Engineer: The target is a DUF1330 domain-containing protein from Actinomycetes: MAQYAERVREIVVAFGGTYRLRHREVRVLEGSWDREYLTLIEFPSMSRLMEFYESEEYRPWLELRKRSGEGDLIAVEG

The starting design is an antibody Fv: VH: QVQLVQSGAEVKKPGESVKVSCKASGYTDDDTLQHWVRQAPGQGLEWMGWIFPSIGRTQYNEKFKGRVTITADKSTSTAYMELSSLRSEDTAVYYCARGGDDRDYWGQGTTVTVSS VL: DIQMTQSPSSLSASVGDRVTITCKASQNVYDDLAWYQQKPGKAPKLLISSVSSLQSGVPSRFSGSGSGTDFTLTISSLQPEDFATYFCQQDGNATYTFGQGTKVEIK

In silico complex, binder last:
Amino acid sequence: MAQYAERVREIVVAFGGTYRLRHREVRVLEGSWDREYLTLIEFPSMSRLMEFYESEEYRPWLELRKRSGEGDLIAVEG
Amino acid sequence: QVQLVQSGAEVKKPGESVKVSCKASGYTDDDTLQHWVRQAPGQGLEWMGWIFPSIGRTQYNEKFKGRVTITADKSTSTAYMELSSLRSEDTAVYYCARGGDDRDYWGQGTTVTVSS
Amino acid sequence: DIQMTQSPSSLSASVGDRVTITCKASQNVYDDLAWYQQKPGKAPKLLISSVSSLQSGVPSRFSGSGSGTDFTLTISSLQPEDFATYFCQQDGNATYTFGQGTKVEIK
């Protein structure tokens, strides 16, 4: 997973993403959220985000993350 | 093992352009940023820009105001940095660099001398 | 632009001394902080990435610490081969910035 974070960062940057929060510790105030850390990445648009997510460059790392079972990944239009 | 080999030293006059090459061997990972960094005599390191060779995306240091162009040729594993409208203060050693899993890799440096 | 300011600009120390070099960022750079060593006539060499992660082959006497805007490189027991100039670098998102460097001289 350390290799995942390092390699993905360069791909994110190359596709126009900007890290807004990087591995910030989560303090759960209410609910049953069980993830300890949050990373927030901003792209210029949802279409640019999907270009990254569906890219050939990200695909091996997407597969690695899915196999590890670590974390959740969601996209939100802001 | 990864090696970055740069083109040889250049002597230029003000107003000319220089194009430095950086050939990677032993490892050709197009999914990493490849940087260009220069160092004037007796001075610190100055980042010029990067390219992501897989898609040709670039980012430049604003200081160079459109004078720098970074390109890559994936078929030869070679990146290029071209600096135009040269001035005497562009006299420096120019390095290419890229990261790896457990260490960084730097070219040997290319000395560019700008003199009238 | 993120500015990286190193302190001191130069220092002299004896073999065996503990040496501390600081680096201050003009804004939060999280853990995107690296340290480089450069000897005269050579390309820089990465010592530490992500604030505190030693690169392969770097002696354990080198360590990094800090977070956010304030970072430190420490050499616990200075050796003759540590005579060099040290640079911090923010290696975050789109742009990259080096500190001005700290020259370490052996007394």

How does it sit?

Analyst: Structures and binding outcomes here are all a model's predictions, not measurements. With each chain numbered sequentially, the heavy-chain loops cover the target helix bearing R7, E10, A14 and F15, and reach the target's loop residue E57. Light-chain loops meet target R9 and the strand from Y19 to R22.

Engineer: That design is our reference, to be replaced whenever another outranks it. What does heavy-chain L33F do in the first round?

Analyst: It is predicted to be harmless but no help, so the reference stays. Phenylalanine keeps leucine's packing and backbone hydrogen bond with target E10 and also reaches V13. Neighbouring contacts are both gained and lost, perhaps cancelling out.

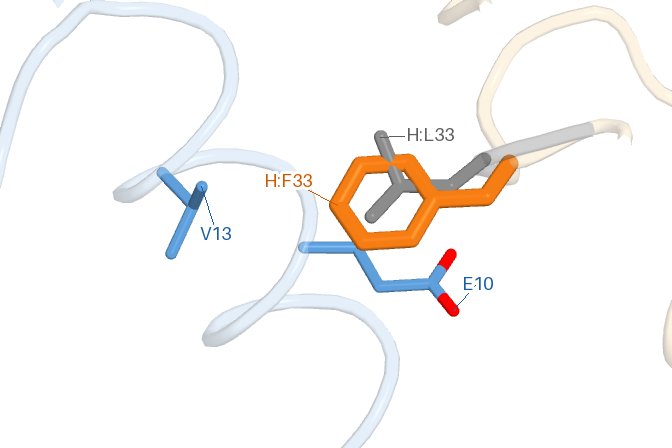
Heavy-chain L33F beside target E10 and V13, with the old side chain gray, the new one orange and target residues blue. Only one of the repeated predictions is pictured each time, with dashes for its possible hydrogen bonds; the text goes by what most predictions agree on, which may be fewer bonds.

Engineer: What about heavy-chain D31A?

Analyst: It ranks better and becomes the reference. Aspartate puts a negative charge beside the negative target E57. Alanine still rests against E57, so the gain probably comes from removing repulsion.

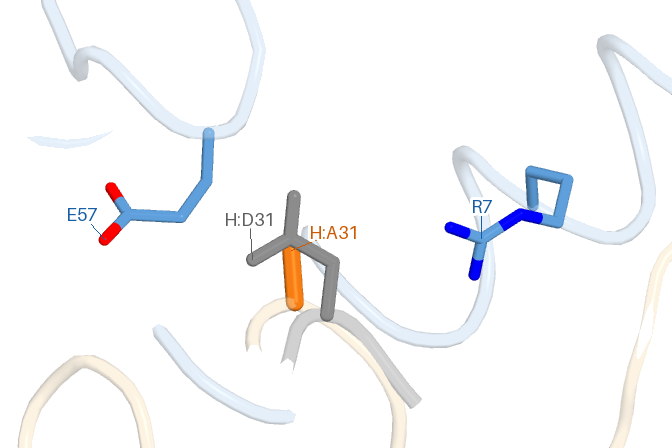
Heavy-chain D31A with target R7 and E57.

Engineer: And heavy-chain L33V with S54G?

Analyst: Predicted binding is far weaker, and neither is kept. In the reference, these positions hydrogen-bond to target E10 and E57, respectively. Both edits shrink side chains, and glycine has no hydroxyl, but the model cannot place this variant reliably, so its contacts are unknown.

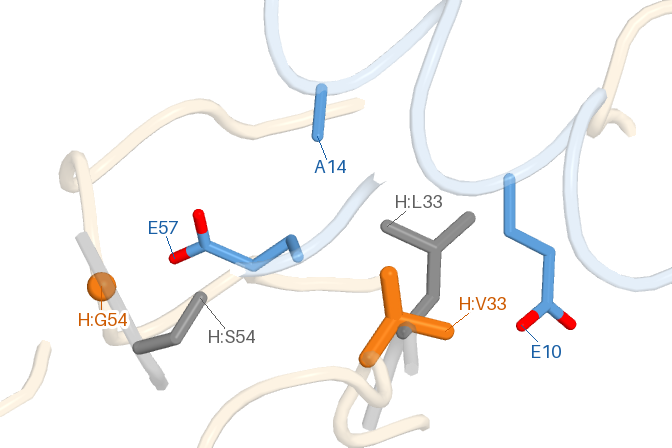
Heavy-chain L33V and S54G with target E10, A14 and E57.

Engineer: How do heavy-chain S54F and I55V fare?

Analyst: They rank far worse and are dropped. Phenylalanine lies against target E57 but cannot make serine's hydrogen bond. The shorter valine loses isoleucine's contact with target F15 and only grazes E57. Either loss could be responsible.

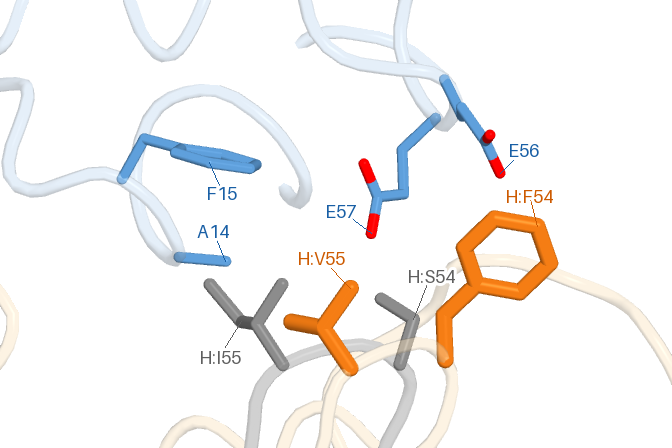
Heavy-chain S54F and I55V near target A14, F15, E56 and E57.

Engineer: What happens with light-chain N93L?

Analyst: Predicted binding is about the same, so asparagine stays. It touches target T18 and hydrogen-bonds to the backbone of Y19, whereas leucine merely brushes T18. That bond appears dispensable.

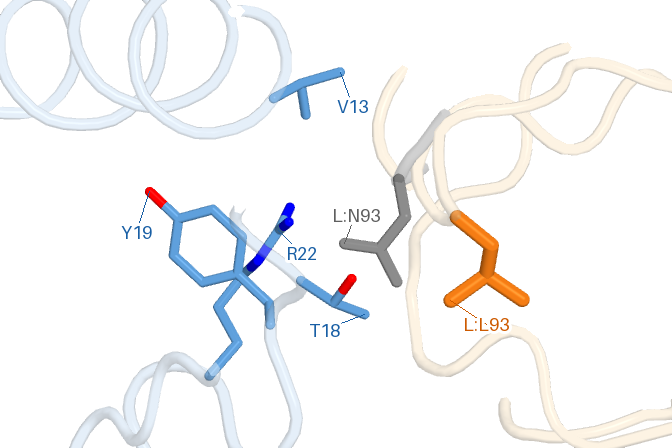
Light-chain N93L beside target T18 and Y19.

Engineer: The next round pairs heavy-chain F52L with light-chain Y30F. How does it compare?

Analyst: It is far inferior by the score, and the reference holds. Heavy-chain F52 spans target I11, A14 and E57, while leucine reaches only A14. Light-chain F30 sits more firmly against target R20 than tyrosine does. The lost heavy-chain packing is the likelier cause, though the edits are not separated.

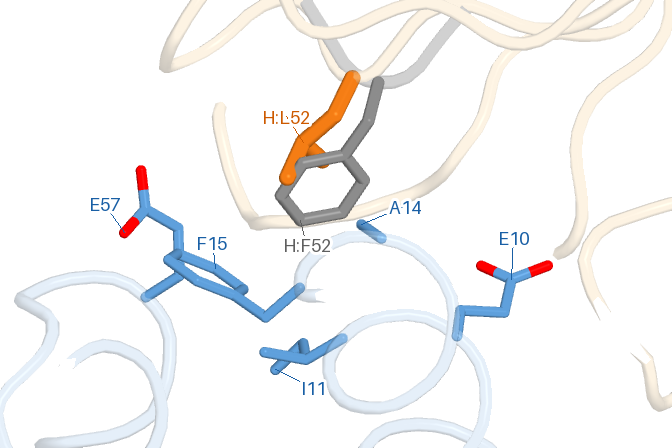
Heavy-chain F52L among target E10, I11, A14, F15 and E57.

Engineer: And heavy-chain S54Y with R57Y?

Analyst: They are expected to hurt badly and are discarded. They replace the serine that hydrogen-bonds to target E57 and the arginine that bonds to the backbone of target A14. Removing a positive charge near target R48 might ease repulsion, but no dependable binding arrangement emerges to explain the result.

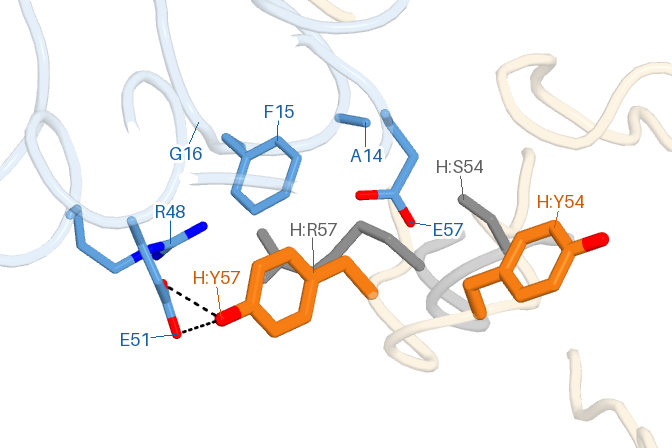
Heavy-chain S54Y and R57Y with target A14, R48 and E57.

Engineer: What about heavy-chain L33F together with light-chain D91F?

Analyst: Predicted binding is stronger, and both enter the reference. Heavy-chain F33 again adds contact with target V13. Light-chain F91 trades a backbone hydrogen bond to target R9 for packing against it, and arginine's long, flat-ended side chain can suit a ring. Since L33F alone changes little in the starting design, the light-chain edit or the combination probably matters.

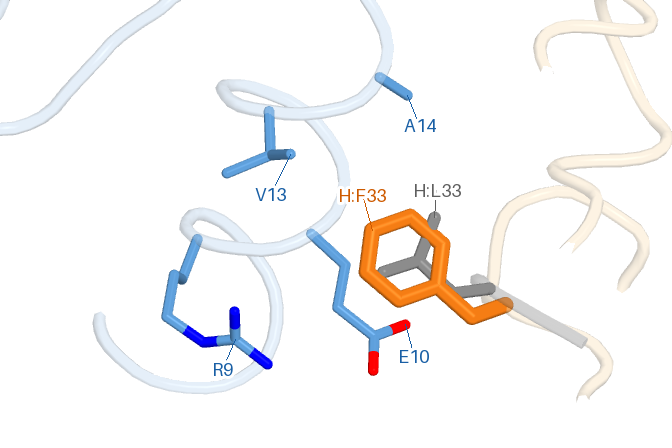
Heavy-chain L33F with target R9, E10, V13 and A14.

Engineer: How does heavy-chain F52W do?

Analyst: It is predicted to be very harmful, so phenylalanine remains. Tryptophan keeps target I11 and A14, leaves E57 and adds R7 and E10. However, heavy-chain D29 loses its salt bridge to target R7, heavy-chain A31 leaves target E57, and heavy-chain F33 loses its backbone bond to target E10. The larger ring seems to displace the neighbouring loop.

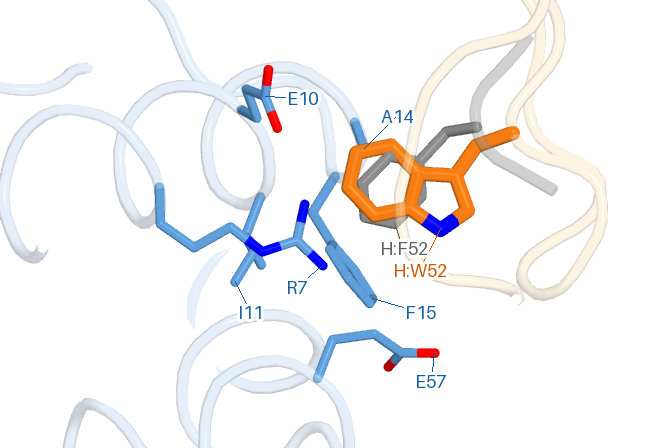
Heavy-chain F52W among target R7, E10, I11, A14 and E57.

Engineer: And heavy-chain D29L with light-chain F91V?

Analyst: They rank about level with the reference, which stands. Leucine gives up the salt bridge to target R7 and finds no lasting partner, while valine still lies against target R9. New backbone bonds elsewhere may compensate, but light-chain position 91 apparently need not be aromatic.

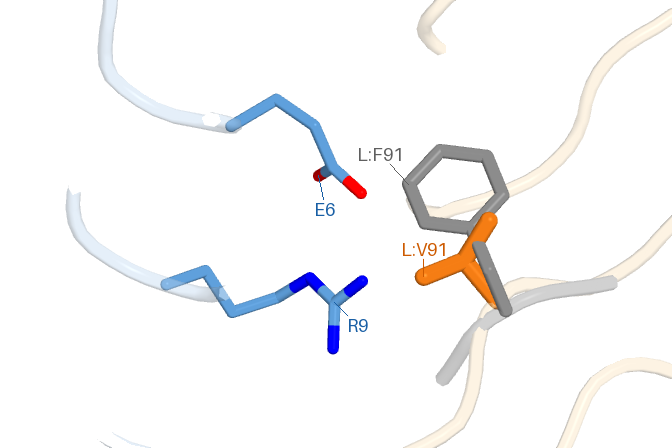
Light-chain F91V beside target E6 and R9.

Engineer: What comes of light-chain Y30L with D32F?

Analyst: The pair is superior by the score and is carried forward. Where tyrosine touches target R22, leucine lies along Y19, R20 and L21. Phenylalanine exchanges aspartate's salt bridge to target R22 for packing against R9, Y19 and R22. Broader nonpolar coverage of the strand plausibly outweighs the lost charge pair, though neither edit can be credited alone.

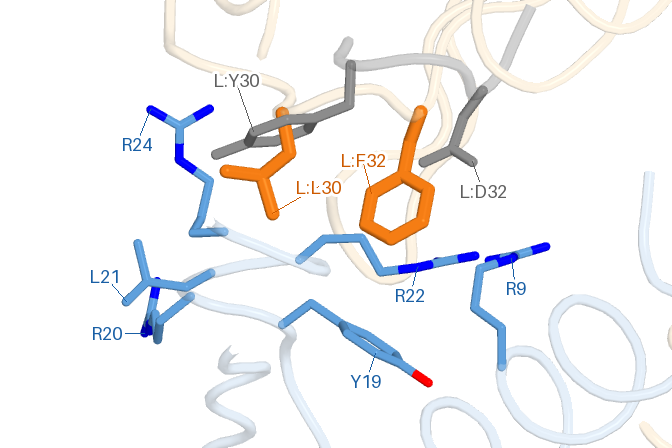
Light-chain Y30L and D32F with target R9, Y19, R20, L21 and R22.

Engineer: How about heavy-chain D29Y?

Analyst: It is expected neither to help nor to hurt, and is not adopted. The salt bridge to target R7 disappears, and tyrosine makes no consistent contact. Backbone bonds appear elsewhere to target R9 and E10, possibly offsetting the loss.

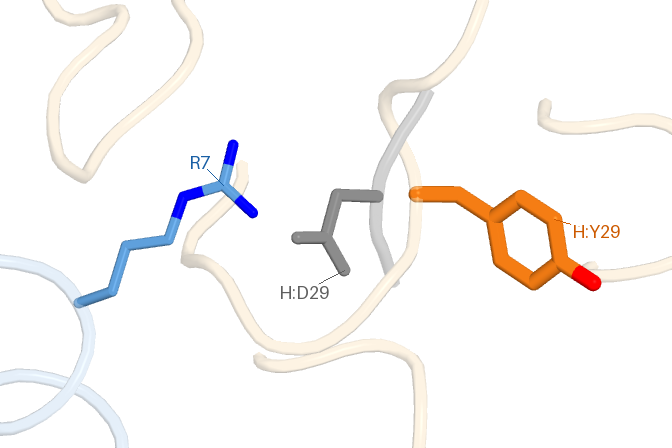
Heavy-chain D29Y near target R7.

Engineer: And heavy-chain D29F?

Analyst: Predicted binding hardly moves, leaving the reference in place. Phenylalanine likewise gives up target R7 without settling against anything else. Together with the leucine and tyrosine variants, this suggests the salt bridge is not essential.

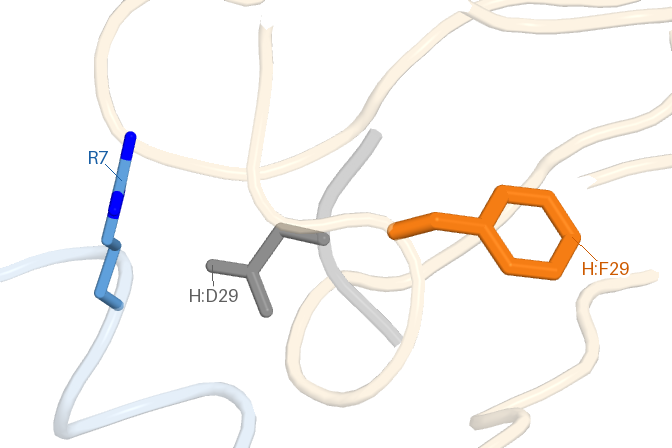
Heavy-chain D29F near target R7.

Engineer: What do heavy-chain A31H and F33V do?

Analyst: They rank worse and are set aside. Histidine keeps alanine's contact with target E57 and adds a backbone bond to R7. Valine still touches target E10 but loses the backbone bond there, along with phenylalanine's reach to V13 and A14. That reduced hold on the helix may explain the decline.

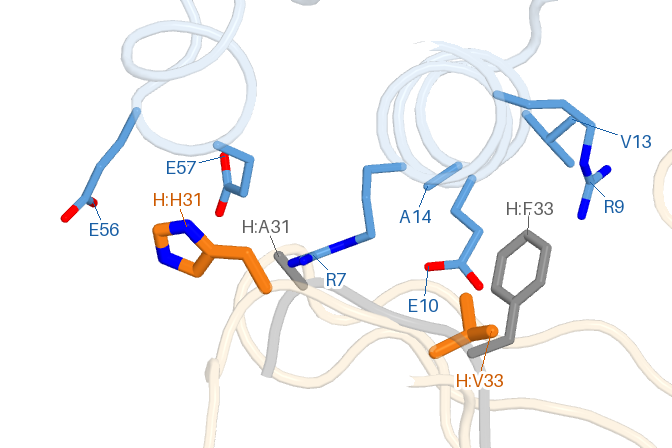
Heavy-chain A31H and F33V with target R7, E10, V13, A14 and E57.

Engineer: And a round with heavy-chain F33Q and I55W?

Analyst: Predicted binding is much weaker, so neither stays. Glutamine hydrogen-bonds to target E10 but leaves V13 and A14. Tryptophan abandons the nonpolar target A14 and F15 for the acidic E56 and E57, and heavy-chain S54 loses its bond to target E57. Both edits sacrifice hydrophobic packing, a likely cost.

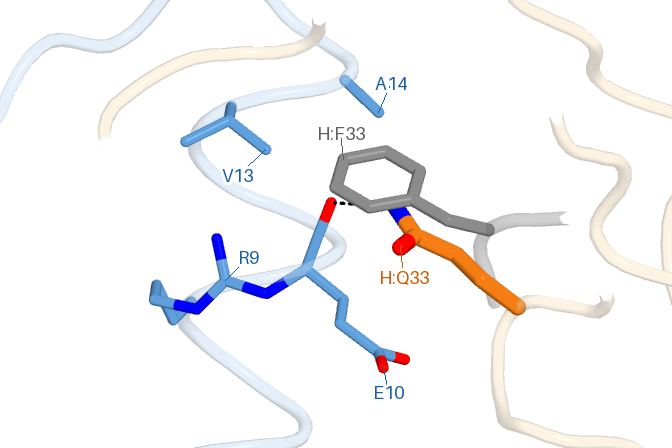
Heavy-chain F33Q with target R9, E10, V13 and A14.

Engineer: How does heavy-chain I55L compare?

Analyst: It is predicted to be harmless, with no real gain, so isoleucine is retained. Leucine covers the same target residues, A14 and F15, as fits its similar size and nonpolar character.

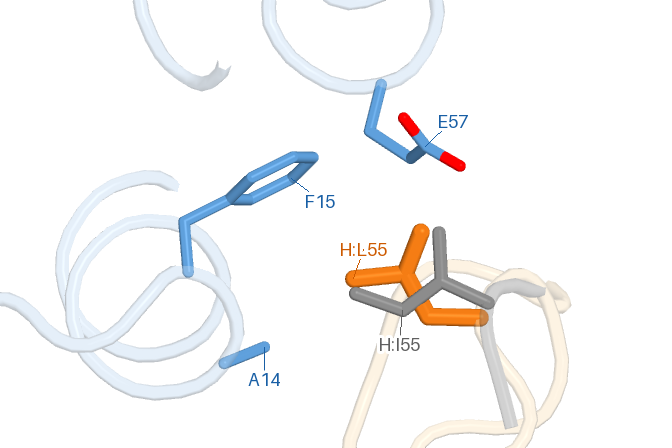
Heavy-chain I55L beside target A14, F15 and E57.

Engineer: Which design is best overall?

Analyst: The one carrying heavy-chain D31A and L33F with light-chain Y30L, D32F and D91F. It ranks far better than the start, and its interface is predicted with confidence: VH: QVQLVQSGAEVKKPGESVKVSCKASGYTDDATFQHWVRQAPGQGLEWMGWIFPSIGRTQYNEKFKGRVTITADKSTSTAYMELSSLRSEDTAVYYCARGGDDRDYWGQGTTVTVSS VL: DIQMTQSPSSLSASVGDRVTITCKASQNVLDFLAWYQQKPGKAPKLLISSVSSLQSGVPSRFSGSGSGTDFTLTISSLQPEDFATYFCQQFGNATYTFGQGTKVEIK

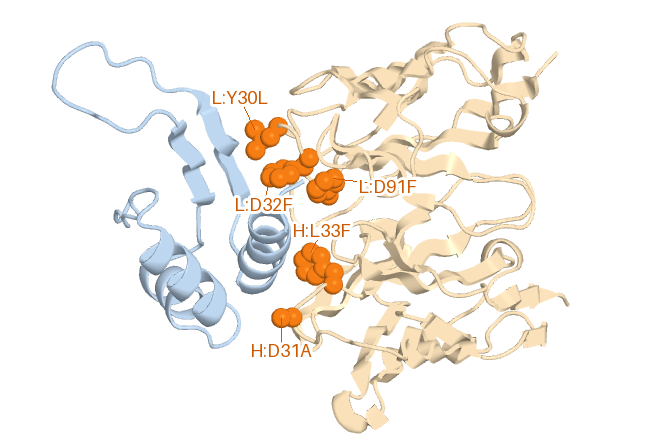
The final complex, with the target pale blue, the binder pale orange and side chains that differ from the start as orange spheres.

Engineer: So what does this target want from a binder?

Analyst: The predictions favor closely fitted nonpolar side chains along the target helix from E10 to F15: phenylalanine at heavy-chain 33 and 52, and isoleucine or leucine at heavy-chain 55. Beside target E57, they favor uncharged alanine at heavy-chain 31 and a hydrogen-bonding serine at heavy-chain 54, although that serine is only ever replaced alongside another edit. Over target R9 and the Y19 to R22 strand, they favor light-chain L30 and F32, with phenylalanine or perhaps valine at light-chain 91. Heavy-chain 29 and light-chain 93 look tolerant.

They argue against a negative charge beside target E57, tryptophan at heavy-chain 52, and edits that give up hydrophobic contact with the helix.